The target was the gamma-butyrobetaine hydroxylase-like domain-containing protein from Ferrovibrio sp.: MLLAMAAAAVQPDFSGADAPDEIILGDDGRRLELRFPDDAGLAVDADTLRAACRCAWCTKAKVEGAFPGGFSGLRITQIRPIGTYAVNLHFSDGHDRGVFPWSYLRQIAAPGG

The starting design was an 81-residue minibinder: ESRPPISEEEAAFAVRTFVYDAQREGYSGTLSPEQVREHARDFVRFLREYASEEAADDFYNEMGEAMGMSPDAVREWLARP

This is the structural model for those sequences.
């Protein structure tokens, strides 16, 4: 079930709101940088993004106790747009199923830890 | 109430990403329709076991839209021996 609210913290938002002006791979693919028309921009390490992957395969792996405890030294090797609402990210560990809506990228990048 | 390992939000996101993967593999050329079918059968079992019947129904709807099939046609496609 999809909710109409764009509640960034607890629910997925597939609306395409908050699309960045520019997406850049920094630090030889180790960092994803997003630039928005009305914001300072955001940056997130590849390792953090990989750990935050919520694709079907990672969701299943987490439930089954097979998801790695951490990631280190990963690079993003490819970025592919998905409609107007998300990106698919390919990682140097061979994982190419990651789907990251713009709102989720903002959540991951938000200072909280 | 229910104690499923994943929430409805997590299940909905997983459904969307499964459907994206299924469509993408058709463009990258590595999976046959039978391989996609077998992955989908496993995923529906996973949804029923760890999420809900509602999540499985969402899968049939979303996959059907992606494939140009009705939800019932998706069910029949997955039920084939």
């Amino acid at each position: 079930m999809l909710l109409a609210m764009a509640a960034a913290a607890v629910q997925p938002d597939f609306s395409g709101a908050d699309a960045p002006d520019e997406i850049i791979l920094g630090d030889d693919g180790r960092r994803l940088e997003l630039r928005f028309p009305d914001d300072a921009g955001l940056a997130v390490d590849a390792d953090t993004l990989r750990a935050a992957c919520r694709c079907a395969w990672c969701t299943k792996a987490k439930v089954e106790g097979a998801f790695p405890g951490g990631f280190s030294g990963l690079r993003i090797t490819q970025i592919r747009p998905i409609g107007t609402y998300a990106v698919n990210l390919h990682f140097s560990d061979g994982h190419d199923r990651g789907v990251f809506p713009w709102s989720y990228l903002r959540q991951i990048a938000a200072p909280g830890g | 109430e229910s104690r499923p390992p994943i929430s409805e939000e997590e299940a909905a996101f997983a459904v969307r990403t499964f459907v994206y993967d299924a469509q993408r593999e058709g463009y990258s050329g590595t999976l046959s329709p039978e391989q996609v079918r077998e992955h989908a059968r496993d995923f529906v079992r996973f949804l029923r076991e760890y999420a809900s019947e509602e999540a499985a129904d969402d899968f049939y709807n979303e996959m059907g839209e992606a494939m140009g099939m009705s939800p019932d046609a998706v069910r029949e496609w997955l039920a084939r021996p």

Nothing here was measured; every structure and every effect on binding is a prediction.

The first variant changed the binder's Ile6 to Thr and Ala12 to Ser. Ile6, in a loop, rested against the target's Thr59, while Ala12, in helix 1, had no steady partner. If I had to sum up the predicted result in a word, it'd be worse, and by a lot. No reliable binding arrangement emerged. Thr offers less hydrophobic surface than Ile, and Ser favors helices less than Ala, so either could have contributed.

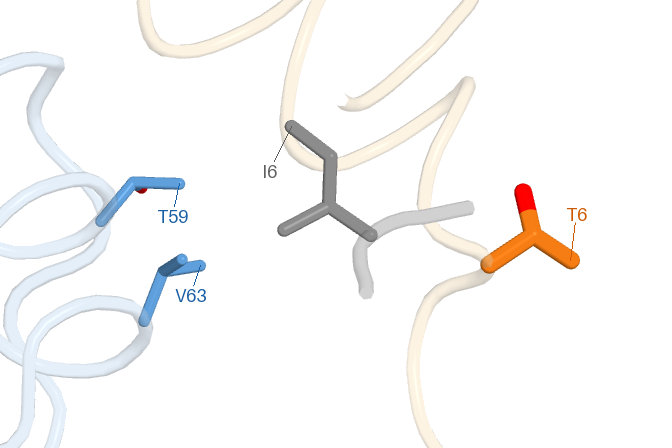
Ile6 to Thr, overlaid on the parent's pose near the target's Thr59 and Val63, with the old side chain gray, the new one orange and target residues blue. The close-ups each come from a single predicted structure, whose polar contacts are dashed; the text follows the consensus of the predictions, so the two can differ.

Next came Phe13 to Met in helix 1, replacing a ring that nestled among the target's Pro12, Phe14, Arg54 and Pro101. After this mutation, the predicted affinity was far lower. The binder could no longer be placed with confidence, suggesting that flexible Met was a poor substitute for a flat aromatic face against these prolines and phenylalanine.

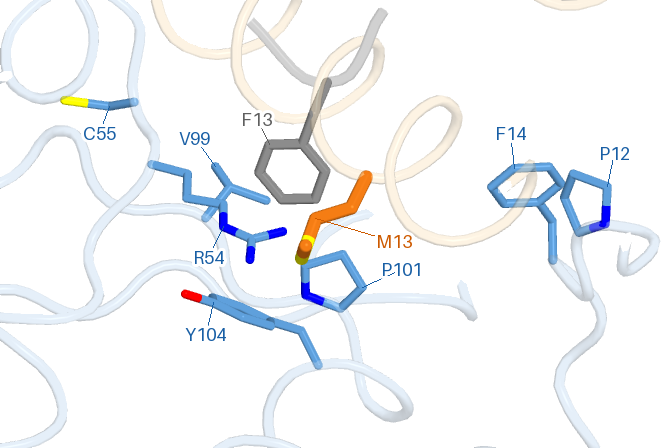
Phe13 to Met, with target residues including Pro12, Phe14, Arg54 and Pro101.

In the same helix, Ala14 to Tyr was paired with Arg16 to Gly. Ala14 sat against the target's Ala56 and Thr59, and Arg16 against its Phe14. Following these mutations, the binder was expected to bind far more weakly. It found no convincing position. Tyr may have been too bulky for alanine's spot, or Gly may have loosened the helix.

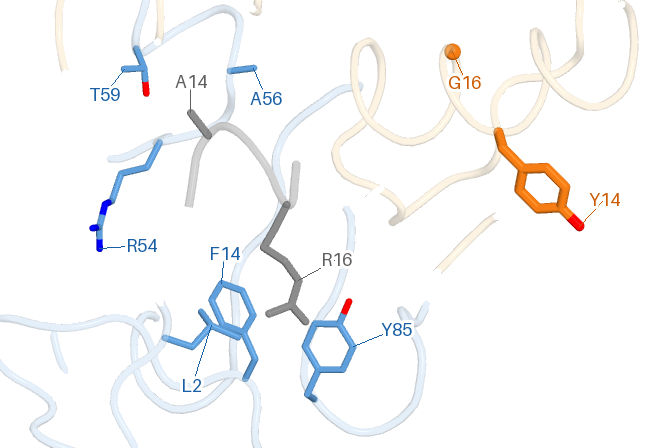
Ala14 to Tyr and Arg16 to Gly, overlaid on the parent's pose near the target's Phe14, Ala56 and Thr59.

Another variant combined Ala14 to Leu with Phe46 to Asp. Ala14 met the target's Ala56 and Thr59, while Phe46, in helix 2, covered its Thr59, Lys60 and Val63. The computed effect on affinity was severely detrimental, and the binding geometry became uncertain. Crowding by Leu and the loss of the ring's nonpolar cover were both plausible causes.

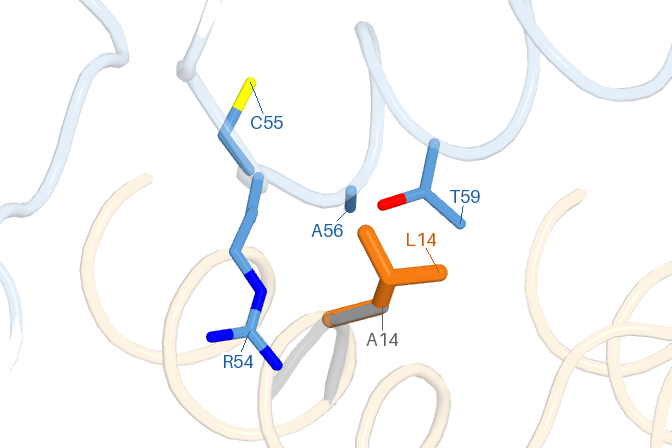
Ala14 to Leu, overlaid on the parent's pose near the target's Arg54, Cys55, Ala56 and Thr59.

Phe46 to Tyr added just a hydroxyl to that same ring, and came with Ala12 to Val, at a binder position without steady contacts. Within the binder, these changes sharply decreased the predicted affinity. There was no trustworthy complex to inspect. Burying a hydroxyl can be costly, but so can putting beta-branched Val in a helix.

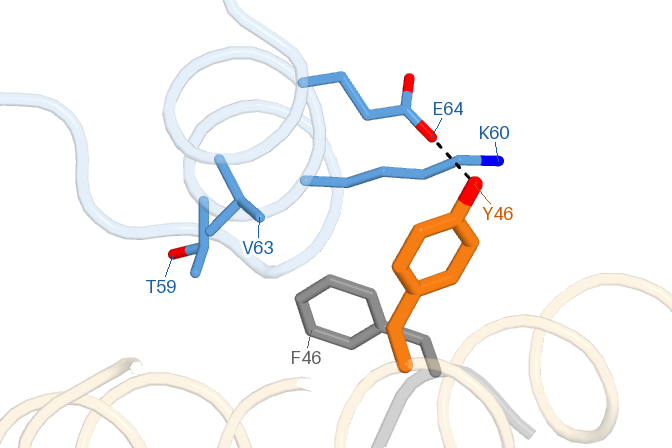
Phe46 to Tyr beside the target's Thr59, Lys60, Val63 and Glu64.

The starting design was still the parent for Tyr20 to Trp and Gln23 to Arg, both in helix 1. Tyr20 lay on the target's Ile82, Asn88 and Val99; Gln23 had no lasting contact. The way I see it, this pair was a predicted gain for binding, and it became the parent. Trp20 kept those partners and added the target's Arg97, while the binder shifted and its Phe13 reached Val99. Arg23 found no steady partner, so the larger ring seemed the likelier contributor, though neither mutation was tested alone.

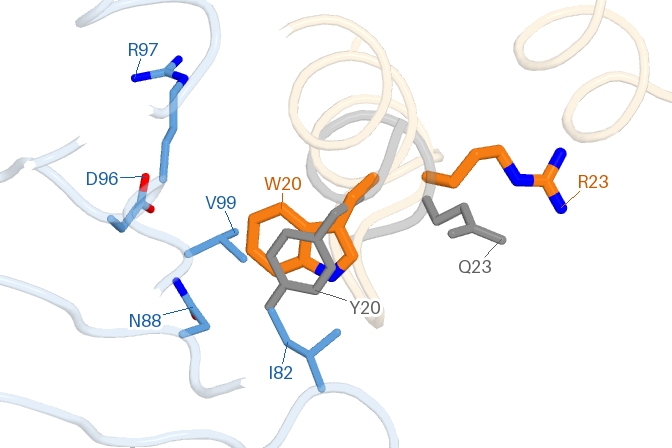
Tyr20 to Trp and Gln23 to Arg, with the target's Ile82, Asn88, Asp96, Arg97 and Val99.

On this parent, Ile6 to Met altered the contact with the target's Thr59, and Trp20 to Arg replaced the ring on its Ile82, Asn88, Arg97 and Val99. Summed up briefly, the prediction was much worse. The binder had no dependable placement, perhaps because charged Arg suited the hydrophobic Ile82 and Val99 poorly, although Met6 could have shared the blame.

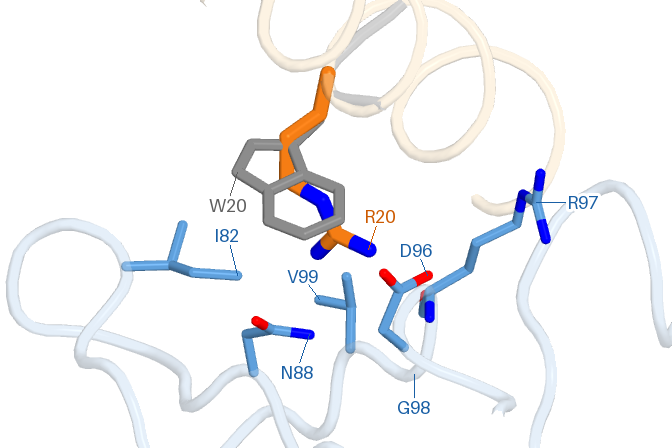
Trp20 to Arg, overlaid on the parent's pose near the target's Ile82, Asn88, Arg97 and Val99.

Ile6 to Asp was then tried with Phe18 to Met. Ile6 touched the target's Thr59, and Phe18, in helix 1, leaned on its Ala56 and Trp57. After these mutations, the modelled affinity was much lower, with no clear bound arrangement. One exchanged a hydrophobic side chain for a charge and the other removed a ring, so both may have weakened packing.

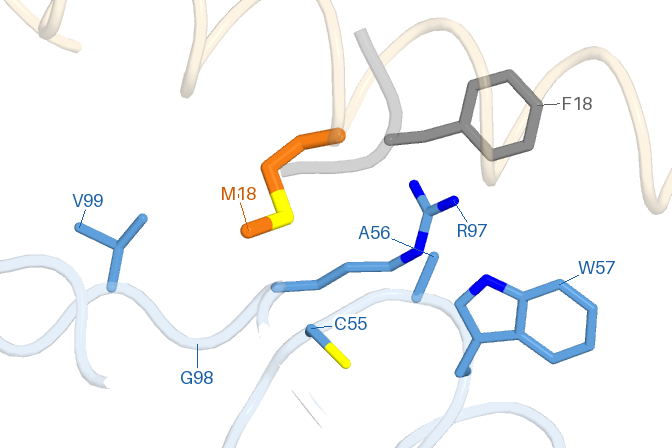
Phe18 to Met, with target residues including Ala56, Trp57 and Arg97.

His39 to Glu changed a helix 2 residue that had touched the target's Trp57 at the start but had no steady contact in the parent. Following this mutation, the binder was predicted to bind more strongly, and Glu39 was carried forward. It formed a salt bridge with the target's Arg97, so complementing that positive charge probably explained the gain.

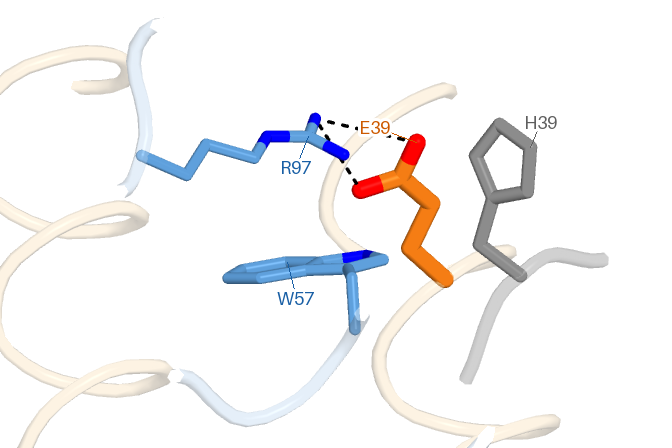
His39 to Glu beside the target's Trp57 and Arg97.

The next variant joined Trp20 to Gln with Phe46 to Tyr. Trp20 covered the target's Ile82, Asn88 and Val99, and Phe46 its Thr59, Lys60 and Val63. The expected effect on affinity was strongly detrimental. No credible complex emerged. Gln lacks a broad nonpolar face, but Tyr46 had also appeared in an earlier losing pair, leaving both under suspicion.

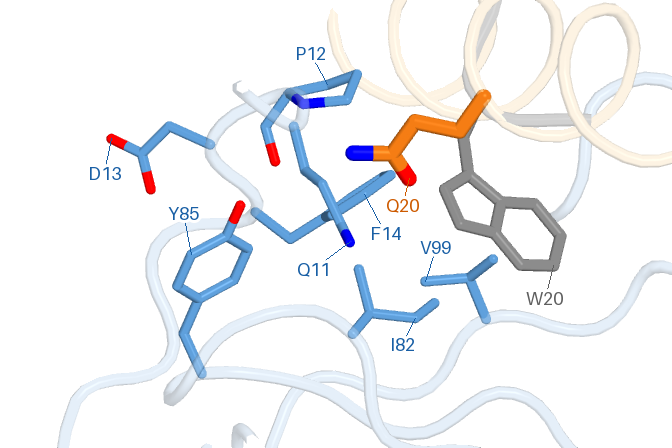
Trp20 to Gln, overlaid on the parent's pose with target residues including Phe14, Ile82, Tyr85 and Val99.

Leu31 to Ala and Tyr50 to Gly both trimmed the binder. Leu31, in a loop, grazed the target's Arg97, and Tyr50, in helix 2, rested on its Val63. These changes left the predicted affinity about the same, and the parent stayed. Neither new residue made a steady contact, suggesting that the old contacts had contributed little.

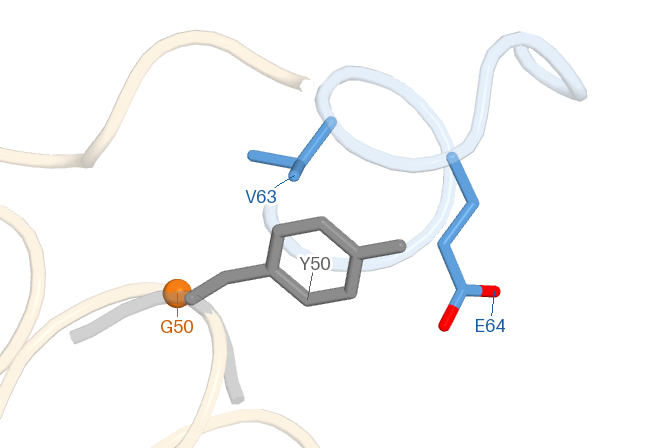
Tyr50 to Gly near the target's Val63 and Glu64.

Phe13 to Trp arrived with Trp20 to Glu. Phe13 now sat among the target's Phe14, Arg54, Val99 and Pro101, and Trp20 on its Ile82, Asn88 and Val99. As I see it, this was a large predicted loss for binding. The binder shifted: Trp13 traded the target's Phe14 and Val99 for Pro12 and Tyr104, while Glu20 left Asn88 and hydrogen-bonded to the target's Tyr85. The binder's Arg24 reached Asn88 but lost its salt bridge to the target's Asp96. The new contacts apparently could not make up for the disturbed fit.

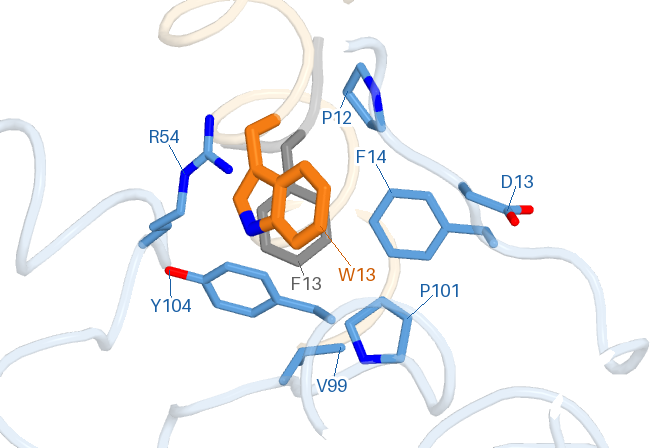
Phe13 to Trp, with target residues including Pro12, Phe14, Arg54, Pro101 and Tyr104.

Asp58 to Glu lengthened a side chain in the binder's helix 3 that had no steady target contact. In a word, the prediction was neutral, and the mutation was not kept. Glu58 found no partner either, although the binder shifted and its Phe13 and Arg16 lost touch with the target's Phe14. Keeping the same charge away from the interface presumably mattered little.

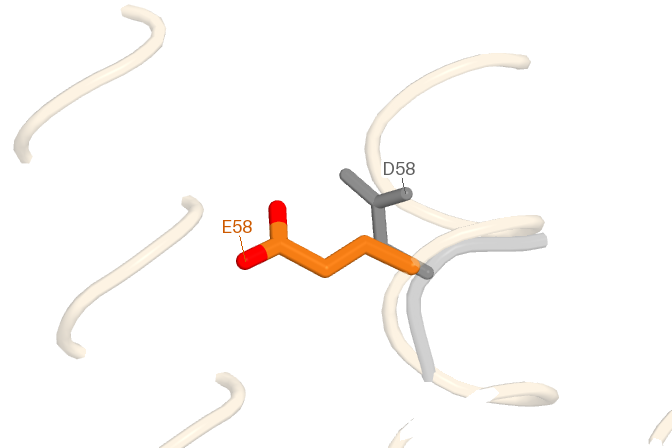
Asp58 to Glu, with no target residue close enough to draw.

Thr17 to Ala shortened a helix 1 residue that touched the target's Cys55 and Val99 and hydrogen-bonded to the backbone of its Ala56. After this mutation, the computed affinity was lower, so Thr17 stayed. Ala17 retained only Cys55. As the binder moved, its Phe13 lost Val99 and its Ala14 lost Ala56, though its Glu9 gained a salt bridge to the target's Arg54. Threonine's hydroxyl and methyl had probably helped hold the helix in place.

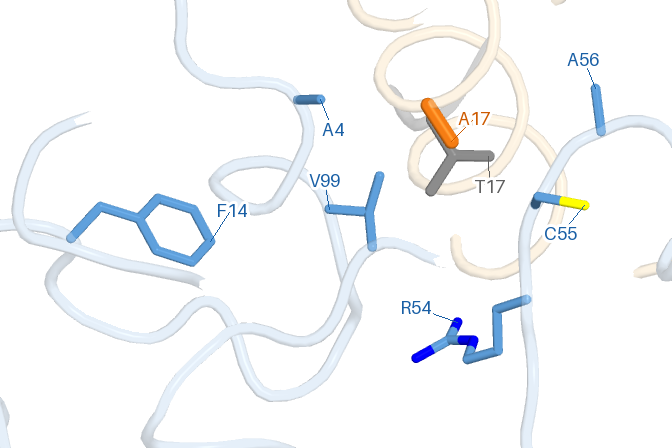
Thr17 to Ala, with target residues including Arg54, Cys55, Ala56 and Val99.

Asp21 to Asn, in helix 1, was combined with Glu65 to Arg, in helix 3. Asp21 touched the target's Trp57 and formed a salt bridge with its Arg97, but also lay near its negative Asp96; Glu65 had no steady partner. Following these mutations, the binder was expected to bind more strongly, and this variant became the parent. Asn21 stayed against Trp57 and Arg97 and hydrogen-bonded to the latter's backbone, while the binder's Glu25 took over from Glu39 in pairing with Arg97. Arg65 only brushed the target's Ala9. Relief of repulsion from Asp96 was a plausible explanation, though the mutations were not separated.

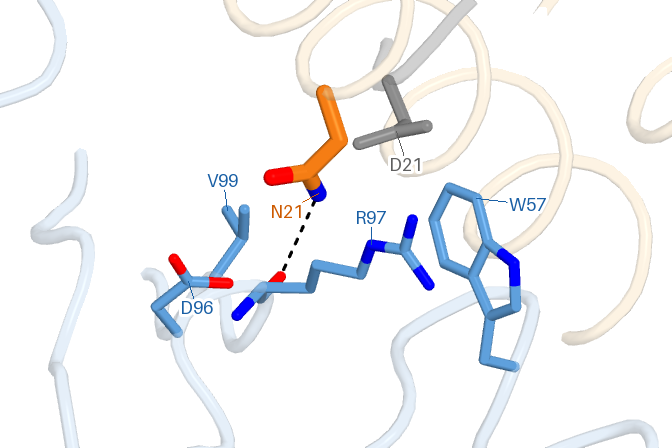
Asp21 to Asn among the target's Trp57, Asp96, Arg97 and Val99.

In helix 2, Phe46 to Arg was paired with Tyr50 to Phe. Both old rings touched the target's Val63, and Phe46 also met its Thr59 and Lys60. The predicted effect on affinity was heavily detrimental. Phe50 kept Val63, but Arg46 retained only Lys60, bringing like charges together. Since position 50 had seemed to tolerate even Gly, repulsion and lost packing at position 46 were the likelier causes.

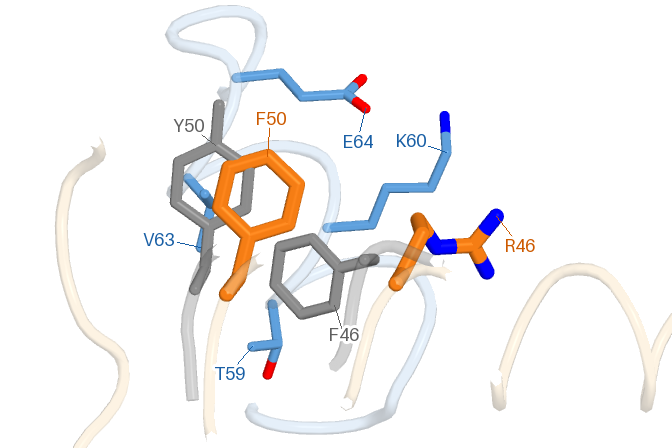
Phe46 to Arg and Tyr50 to Phe beside the target's Thr59, Lys60, Val63 and Glu64.

The best design carried Tyr20 to Trp, Asp21 to Asn, Gln23 to Arg, His39 to Glu and Glu65 to Arg. It had a confidently modelled interface and was predicted to bind far better than the start. Its sequence was: ESRPPISEEEAAFAVRTFVWNARREGYSGTLSPEQVREEARDFVRFLREYASEEAADDFYNEMGRAMGMSPDAVREWLARP

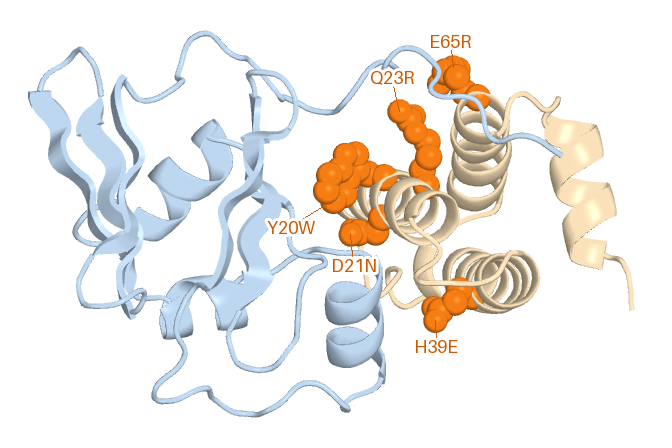
The whole final complex, with the target pale blue, the binder pale orange and side chains that differ from the start as orange spheres.

Against this target, the predictions favored aromatic anchors on the binder's helix 1: Phe13 against the target's Phe14, Arg54, Val99 and Pro101, and Trp20 across its Ile82, Asn88 and Val99. Between them, the binder's Thr17 supplied a hydrogen bond to the target's backbone. Evidence from paired mutations also favored keeping the binder's Ala14 small, Ile6 hydrophobic, and Phe18 and Phe46 as nonpolar rings along the target helix that includes Ala56 and Val63.

Around the target's Asp96 and Arg97, the predictions favored a neutral hydrogen-bonding residue, Asn21, with acidic binder residues nearby. In the best design, Glu25 paired with Arg97, and Glu39 hydrogen-bonded to the target's Trp57. They argued against Met at binder position 13 and Ala at 17 and, less directly, against bulk at 14, charged or smaller polar side chains at 20, and a charge or hydroxyl at 46.